The target was kinesin light chain from Rotaria magnacalcarata.

Target sequence: MLNKCLETQKRSLPDDHPSLVATYSHITLGLSKLHRYSEAFDIGMKALDIATKQLGDEHEQTCYLRAMLKLIADQMELH

Starting nanobody, numbered sequentially along the chain: DVQLVESGGGLVQPGGSLRLSCAASESSVTLNEVAWYRQGPGEQRELVAVILSRGRTKYADSVKGRFTISRDNAKNMVYLLMSNLRPEDTAVYYCNRLPGGPWGQGTQVTVSS

Predicted complex (target, then binder):
């Protein structure tokens, strides 16, 4: 169970039909690429909340967001 | 994988306070980055609060200003102090390491008159 979430890694979200999860995930990634990690974490938490409610706790996208939050947290602690 | 153990839940009246505790099942495991989650009746599990390895904290909008996550390094414990509790805070509360590990049994918090 846990390993499935960790293995969901950095797969791109679909962009051909905008959704709230996809939008917030895109913003999260964009902020992270701009080194705005605290803002990225905040938006990532919103994305995770929406993904959990819409898709479920164990859905592939929800697991991806948890992993992304960990990566952002590591960057925050480095900078 | 190390499972964390939640405690401190109970029945409390609206407006009350409660402190939850989170401990590792093994003393060799240091609680550096810990998140609290909750799952209300019929709800999915949601992230509530996070404490990072250098002590920075983050909160869900629904609990900002009312909940405080903290860590006691000497005791290797993480806490969630919940104040001004509302019926909507009724849930099973879980702690877990970032990005996650096995879920524990959780601790029930019930806010009811």

All structures and effects on binding described here were predicted by computer, not measured in a laboratory.

## Ser53Gly, Arg54Gln and Lys58Glu

The binder's Ser53 and Arg54 hydrogen-bonded to target Glu77, while Lys58 engaged target Ser38, Phe41 and Asp42. Together, Ser53Gly, Arg54Gln and Lys58Glu were predicted to be strongly deleterious relative to the start. No reliable complex emerged. Repulsion between Glu58 and Asp42 may have contributed.

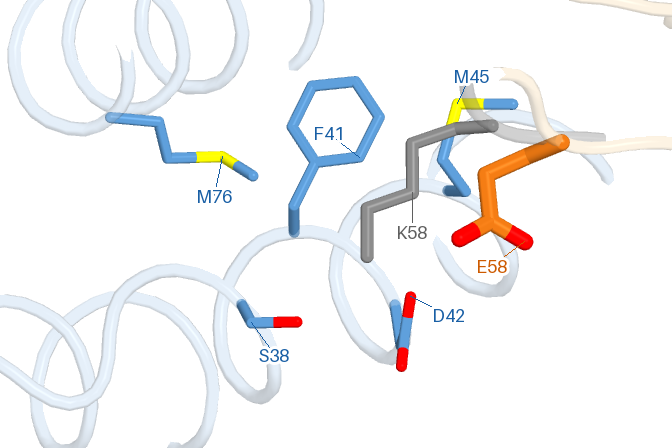
Lys58Glu near target Ser38, Phe41 and Asp42, with the old side chain gray, the new one orange and target residues blue. In every panel, a dashed line is a polar contact in that particular model; the text goes by what most predictions agree on, which may be fewer bonds.

## Leu52Trp, Arg54Ala and Gly100Ile

Leu52 lay against target Ala73, Met76 and Glu77, Arg54 met Glu77, and Gly100 had no steady partner. With Leu52Trp, Arg54Ala and Gly100Ile, the candidate was much less likely to bind, by the model. Its placement was uncertain, leaving the cause unclear.

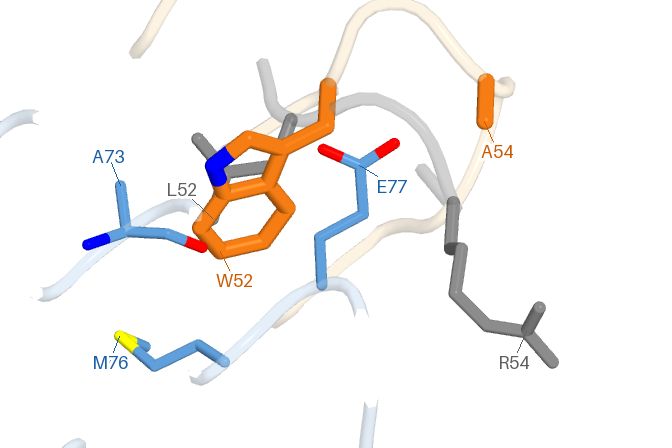
Leu52Trp and Arg54Ala beside target Ala73, Met76 and Glu77.

## Arg56Phe and Tyr59Leu

Arg56Phe replaced a residue resting on target Met76, and Tyr59Leu one that grazed target Met45. The predicted effect was negative. Both contacts survived, but binder Lys58 lost its hydrogen bond to target Ser38's backbone, a possible indirect cost.

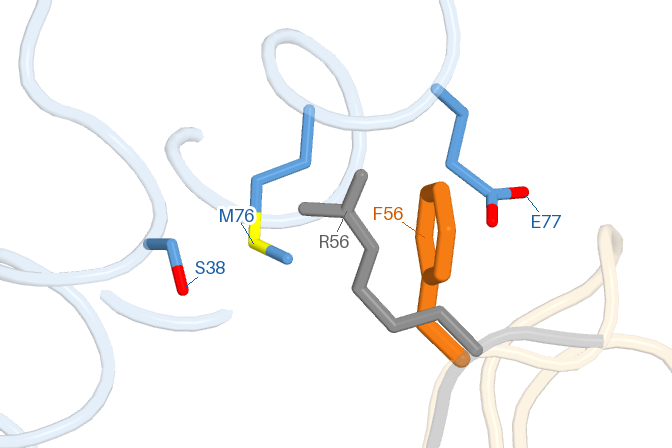
Arg56Phe with target Ser38, Met76 and Glu77.

## Arg54Ser

Arg54 leaned on target Glu77 and bonded to it through the binder's backbone. Arg54Ser was expected to enhance affinity, and this candidate replaced the start as the best design so far. Serine kept the backbone bond and added a side-chain hydrogen bond, suggesting that its short hydroxyl suited the nearby carboxylate.

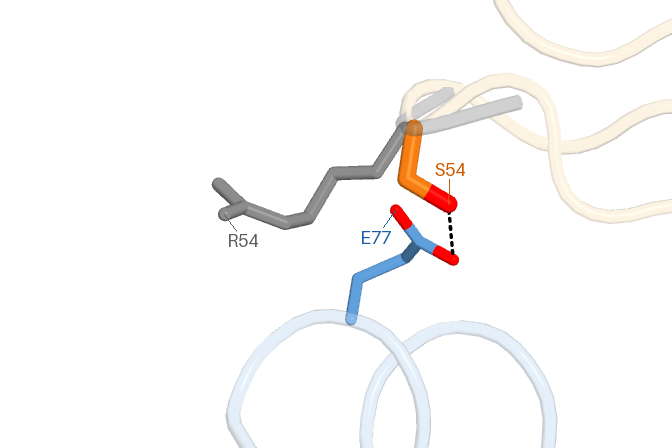
Arg54Ser beside target Glu77.

## Pro99His

In CDR3, Pro99 sat against target Lys70. Pro99His was predicted to be deleterious. Histidine still touched Lys70, so local contacts did not explain the result, though binder Gln44 lost a hydrogen bond to target Asp57's backbone.

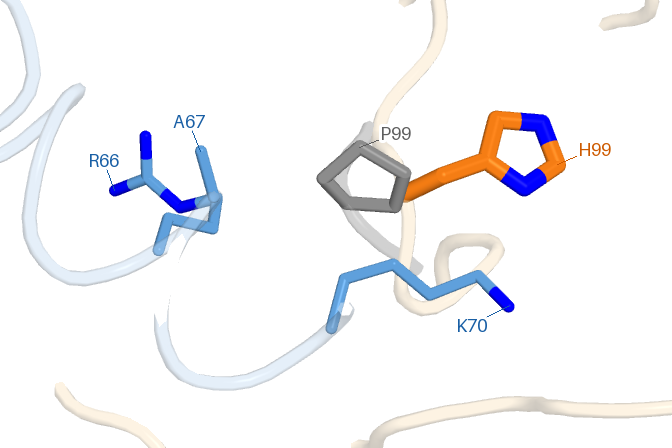
Pro99His near target Arg66, Ala67 and Lys70.

## Leu52Arg and Leu98Tyr

Leu52 touched target Ala73 and Met76, and Leu98 touched target Lys70. Leu52Arg with Leu98Tyr was expected to reduce affinity sharply. The binder docked differently, with Arg52 forming a salt bridge to target Asp74 and Tyr98 meeting Ala73. The new charge pair apparently could not compensate for the disturbed packing.

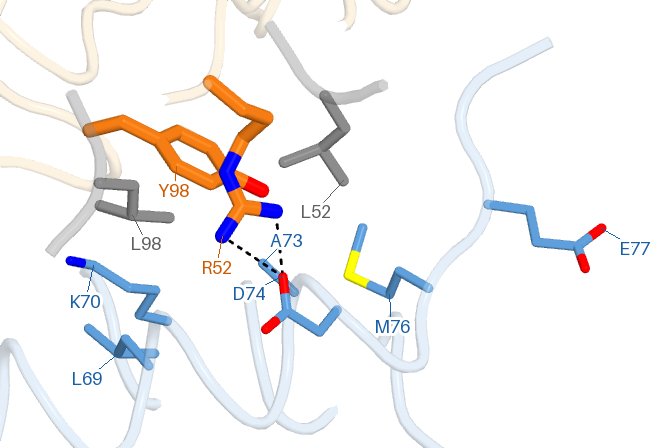
Leu98Tyr and Leu52Arg among target Lys70, Ala73, Asp74 and Met76.

## Glu33Gln

Glu33, in CDR1, formed a salt bridge with target Lys70 but also sat near the negatively charged target Asp74. Glu33Gln had a positive predicted effect and was kept. Glutamine hydrogen-bonded to target Lys70, Asp74 and Glu77. Its neutral amide can both donate and accept hydrogen bonds, which probably suited this mix of charges.

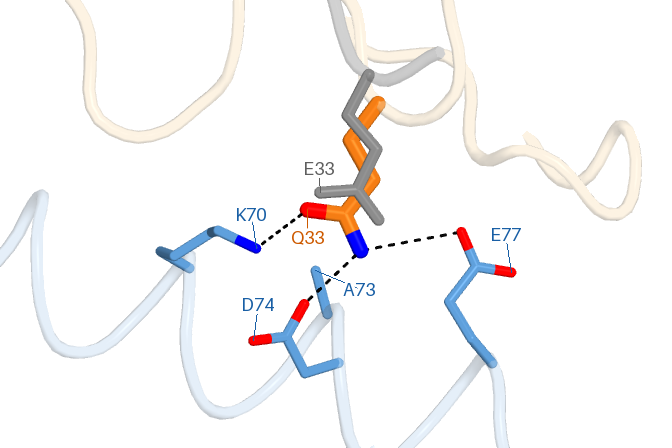
Glu33Gln with target Lys70, Asp74 and Glu77.

## Ser53Thr and Lys58Arg

Ser53 bonded to target Glu77, while Lys58 contacted target Ser38, Phe41 and Asp42. Ser53Thr plus Lys58Arg was predicted to be neutral and was not adopted. Threonine added packing against Glu77, and arginine reached target Met45 but lost the bond to Ser38's backbone. These changes may have balanced out.

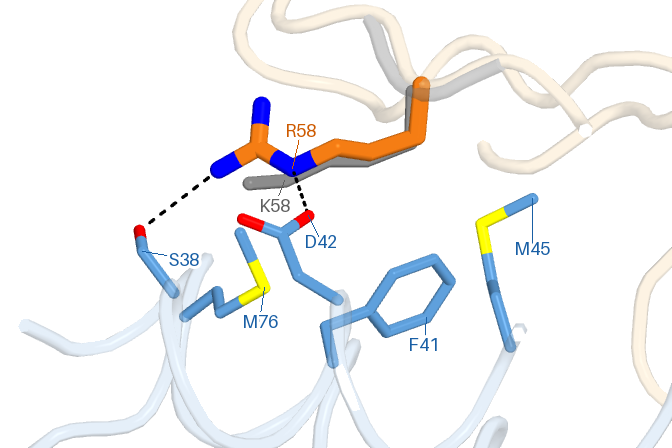
Lys58Arg near target Ser38, Phe41, Asp42 and Met45.

## Ser53Arg

Ser53Arg removed a hydroxyl bonded to target Glu77. Predicted binding stayed about the same, so serine remained. Arginine formed a salt bridge with target Asp74, but approached the positive target Lys70, and binder Gln33 lost its hydrogen bonds to the target, plausibly cancelling the gain.

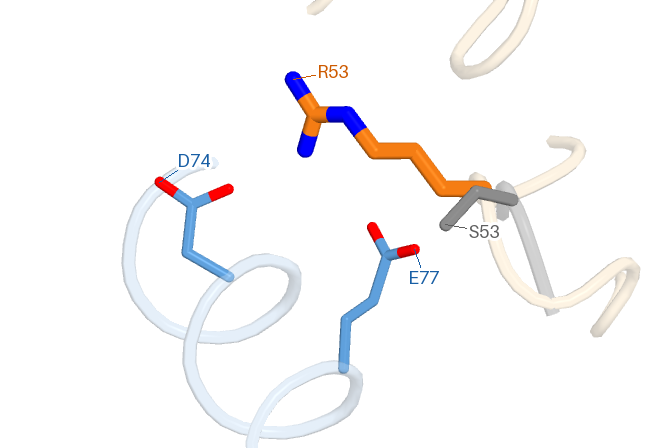
Ser53Arg beside target Asp74 and Glu77.

## Lys58Val

Lys58 hydrogen-bonded to target Ser38, lay across Phe41 and paired with Asp42. Lys58Val made the candidate far less likely to bind, by the model, which found no dependable arrangement. Short, uncharged valine presumably could not replace lysine's reach or polar contacts.

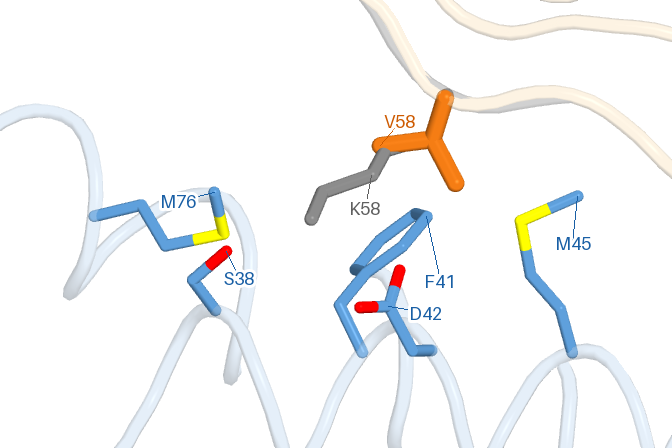
Lys58Val, laid onto the earlier design's pose, near target Ser38, Phe41 and Asp42.

## Lys58Arg and Pro99Ser

Lys58Arg again changed the partner of target Ser38, Phe41 and Asp42, while Pro99Ser replaced a residue touching target Arg66 and Lys70. The pair was predicted to be beneficial, and both edits were carried forward.

Arg58 kept the Asp42 salt bridge and reached target Met45, while Ser99 retained only Lys70. Binder Tyr37 now met Arg66, and binder Arg45 paired with target Asp57. Arginine's earlier neutral showing hinted at a role for serine, but neither edit was tested alone.

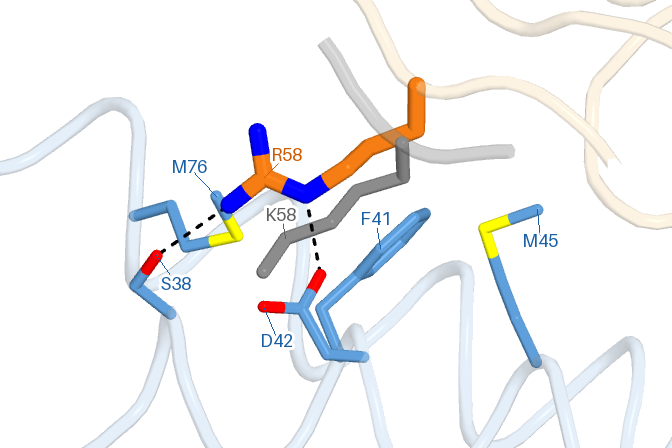
Lys58Arg with target Ser38, Phe41, Asp42 and Met45.

## Arg58Gly

Arg58Gly removed the side chain spanning target Ser38, Phe41, Asp42 and Met45. The predicted effect was strongly negative. Glycine only brushed Phe41 and Met45. Binder Arg56 picked up Ser38 and Asp42, but seemingly could not substitute for a long, positive residue at 58.

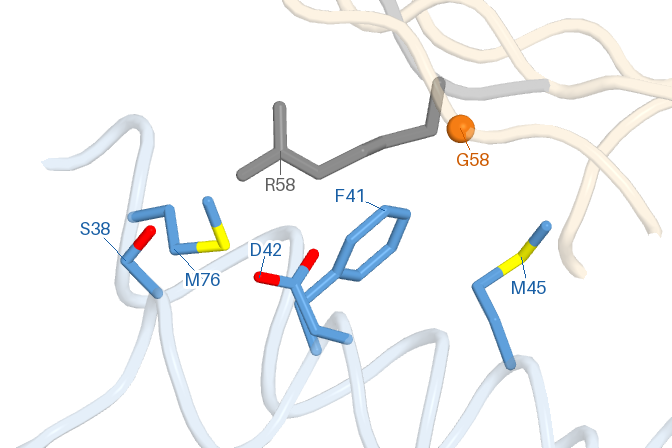
Arg58Gly near target Ser38, Phe41, Asp42 and Met45.

## Gln33Glu

Gln33 was hydrogen-bonding to target Asp74 and Glu77 when Gln33Glu restored the starting residue. The edit was expected to reduce affinity greatly. The salt bridge to target Lys70 returned, but glutamate sat near both acids, whose repulsion probably outweighed it.

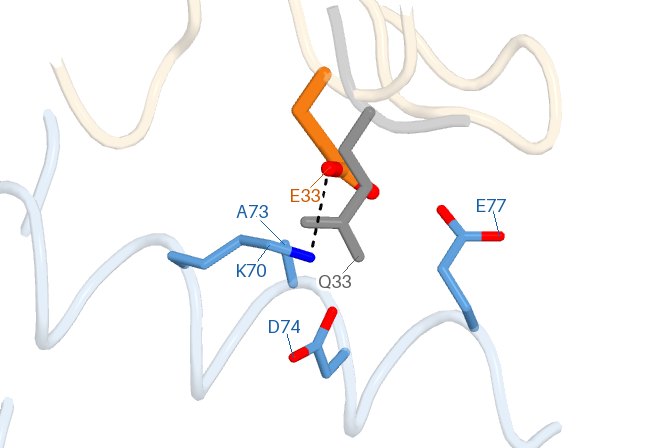
Gln33Glu among target Lys70, Asp74 and Glu77.

## Leu52Phe, Ser53Arg and Leu98Val

Leu52 touched target Met76, Ser53 bonded to target Glu77, and Leu98 contacted target Phe41, Leu69 and Lys70. With Leu52Phe, Ser53Arg and Leu98Val, the candidate was more likely to bind, by the model, and became the best design so far.

Phe52 spanned target Phe41, Ala73, Met76 and Glu77. Arg53 kept a backbone bond to Glu77, Val98 retained Leu69 and Lys70, and binder Gln33 and Ser99 gained hydrogen bonds. The ring's broader coverage may have helped, though the edits' contributions could not be separated.

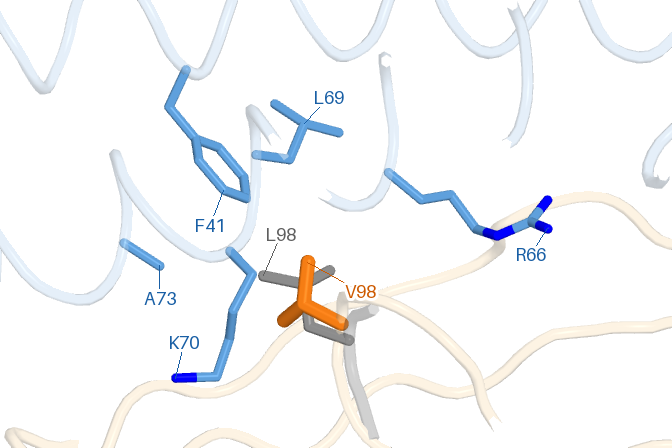
Leu98Val near target Phe41, Leu69 and Lys70.

## Arg56Ile

Arg56 rested on target Met76 and hydrogen-bonded to its backbone. Arg56Ile was predicted to be neutral and was set aside. Isoleucine hardly reached Met76, suggesting that those contacts mattered little here.

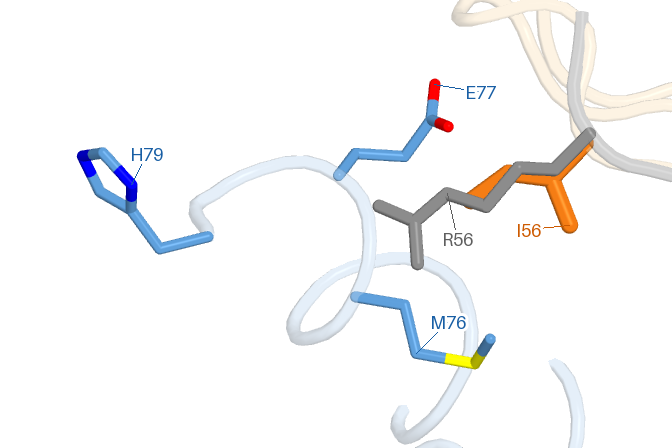
Arg56Ile beside target Met76, Glu77 and His79.

## Phe52Leu and Ser99Gly

Phe52 covered target Phe41, Ala73, Met76 and Glu77, while Ser99 engaged target Arg66 and Lys70. Combining Phe52Leu and Ser99Gly had a large negative predicted effect. Leucine retained only Phe41 and Met76, glycine made faint contacts, and binder Gln33 lost its bond to Lys70. Thinner packing and a looser loop were both plausible causes.

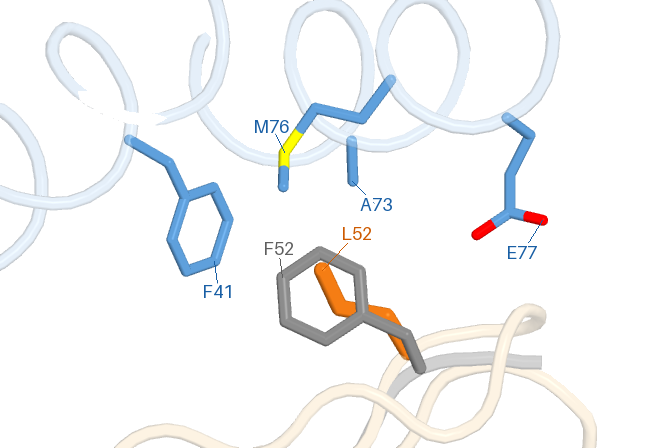
Phe52Leu near target Phe41, Ala73, Met76 and Glu77, with the old binder laid onto the new pose.

## Ser54Tyr and Val98Glu

Ser54's backbone bonded to target Glu77, and Val98 nestled against target Leu69 and Lys70. Ser54Tyr with Val98Glu was predicted to be highly deleterious. Tyrosine found no steady partner, and glutamate merely skimmed Lys70. Bulk at 54 or charge at a hydrophobic contact could have been responsible.

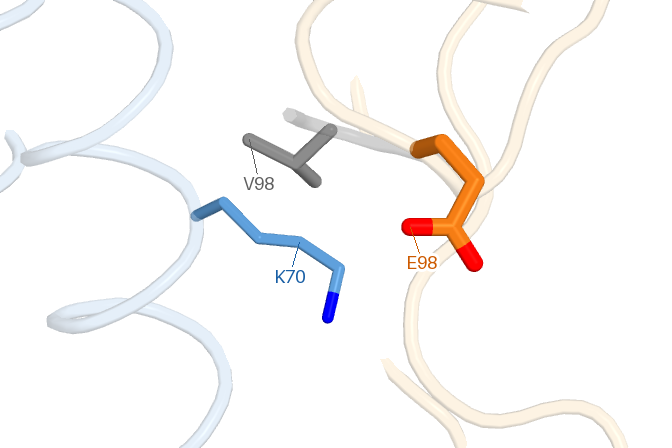
Val98Glu beside target Lys70, with the old binder laid onto the new pose.

## Val50Ile and Ser99Trp

Val50 touched target Phe41, and Ser99 met target Lys70 while its backbone bonded to Arg66. Val50Ile and Ser99Trp together were expected to reduce affinity substantially. Isoleucine kept Phe41, and tryptophan spread over target Phe41, Arg66, Leu69 and Lys70. The backbone bond disappeared, as did binder Gln33's bond to Lys70, perhaps through crowding.

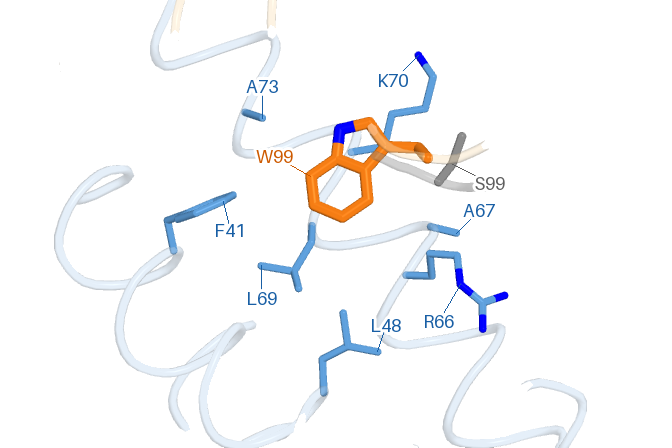
Ser99Trp among target Phe41, Arg66, Leu69 and Lys70.

## Gln33His, Arg53His and Gly100Asp

Gln33 bonded to target Lys70 and Asp74, Arg53 held target Glu77, and Gly100 grazed target Arg66. Gln33His, Arg53His and Gly100Asp left the candidate much less likely to bind, by the model. His33 kept Asp74 but lost Lys70, His53 scarcely reached Glu77, and Asp100 had no stable contact. Binder Ser99 also lost its bond to Arg66, so eroded hydrogen bonding was a likely cause.

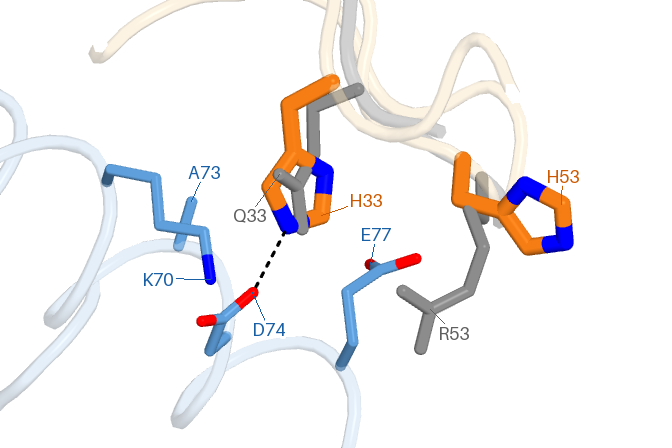
Gln33His and Arg53His with target Lys70, Asp74 and Glu77.

## What this target wants

The best design overall carried Glu33Gln, Leu52Phe, Ser53Arg, Arg54Ser, Lys58Arg, Leu98Val and Pro99Ser. By the model, it was far more likely to bind than the start, and its interface was confidently predicted.

Final sequence: DVQLVESGGGLVQPGGSLRLSCAASESSVTLNQVAWYRQGPGEQRELVAVIFRSGRTRYADSVKGRFTISRDNAKNMVYLLMSNLRPEDTAVYYCNRVSGGPWGQGTQVTVSS

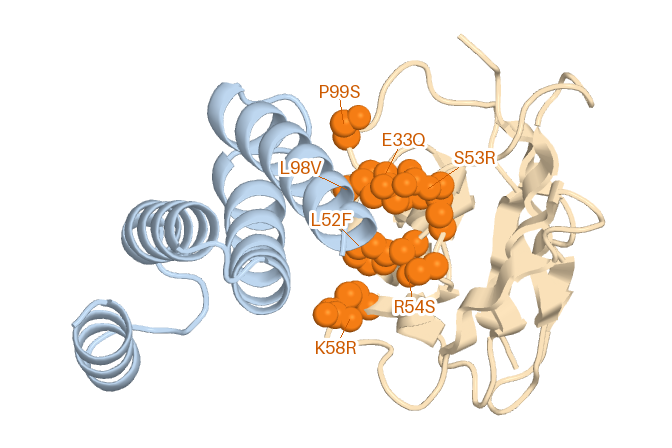
The final complex, with the target pale blue, the binder pale orange and side chains that differ from the start as orange spheres.

The predictions most clearly favored a long, positive side chain at binder position 58, beside target Asp42, and a neutral amide at 33, among target Lys70, Asp74 and Glu77. They also favored serine at 54, next to Glu77. Combined edits supported phenylalanine at 52 across target Phe41, Ala73 and Met76, a compact hydrophobic residue at 98 and serine at 99. Positions 53 and 56 tolerated some variation.

The unedited framework supplied further contacts, including binder Leu47 against target Met45 and Leu48, and salt bridges from binder Arg45 to target Asp57 and binder Asp61 to target Lys46.

The predictions argued against an acid at 33 or a short side chain at 58. Less certainly, because these came with other edits, they disfavored arginine or tryptophan at 52, an acid at 98, and large aromatics at 54 or 99, where histidine also fared worse on its own.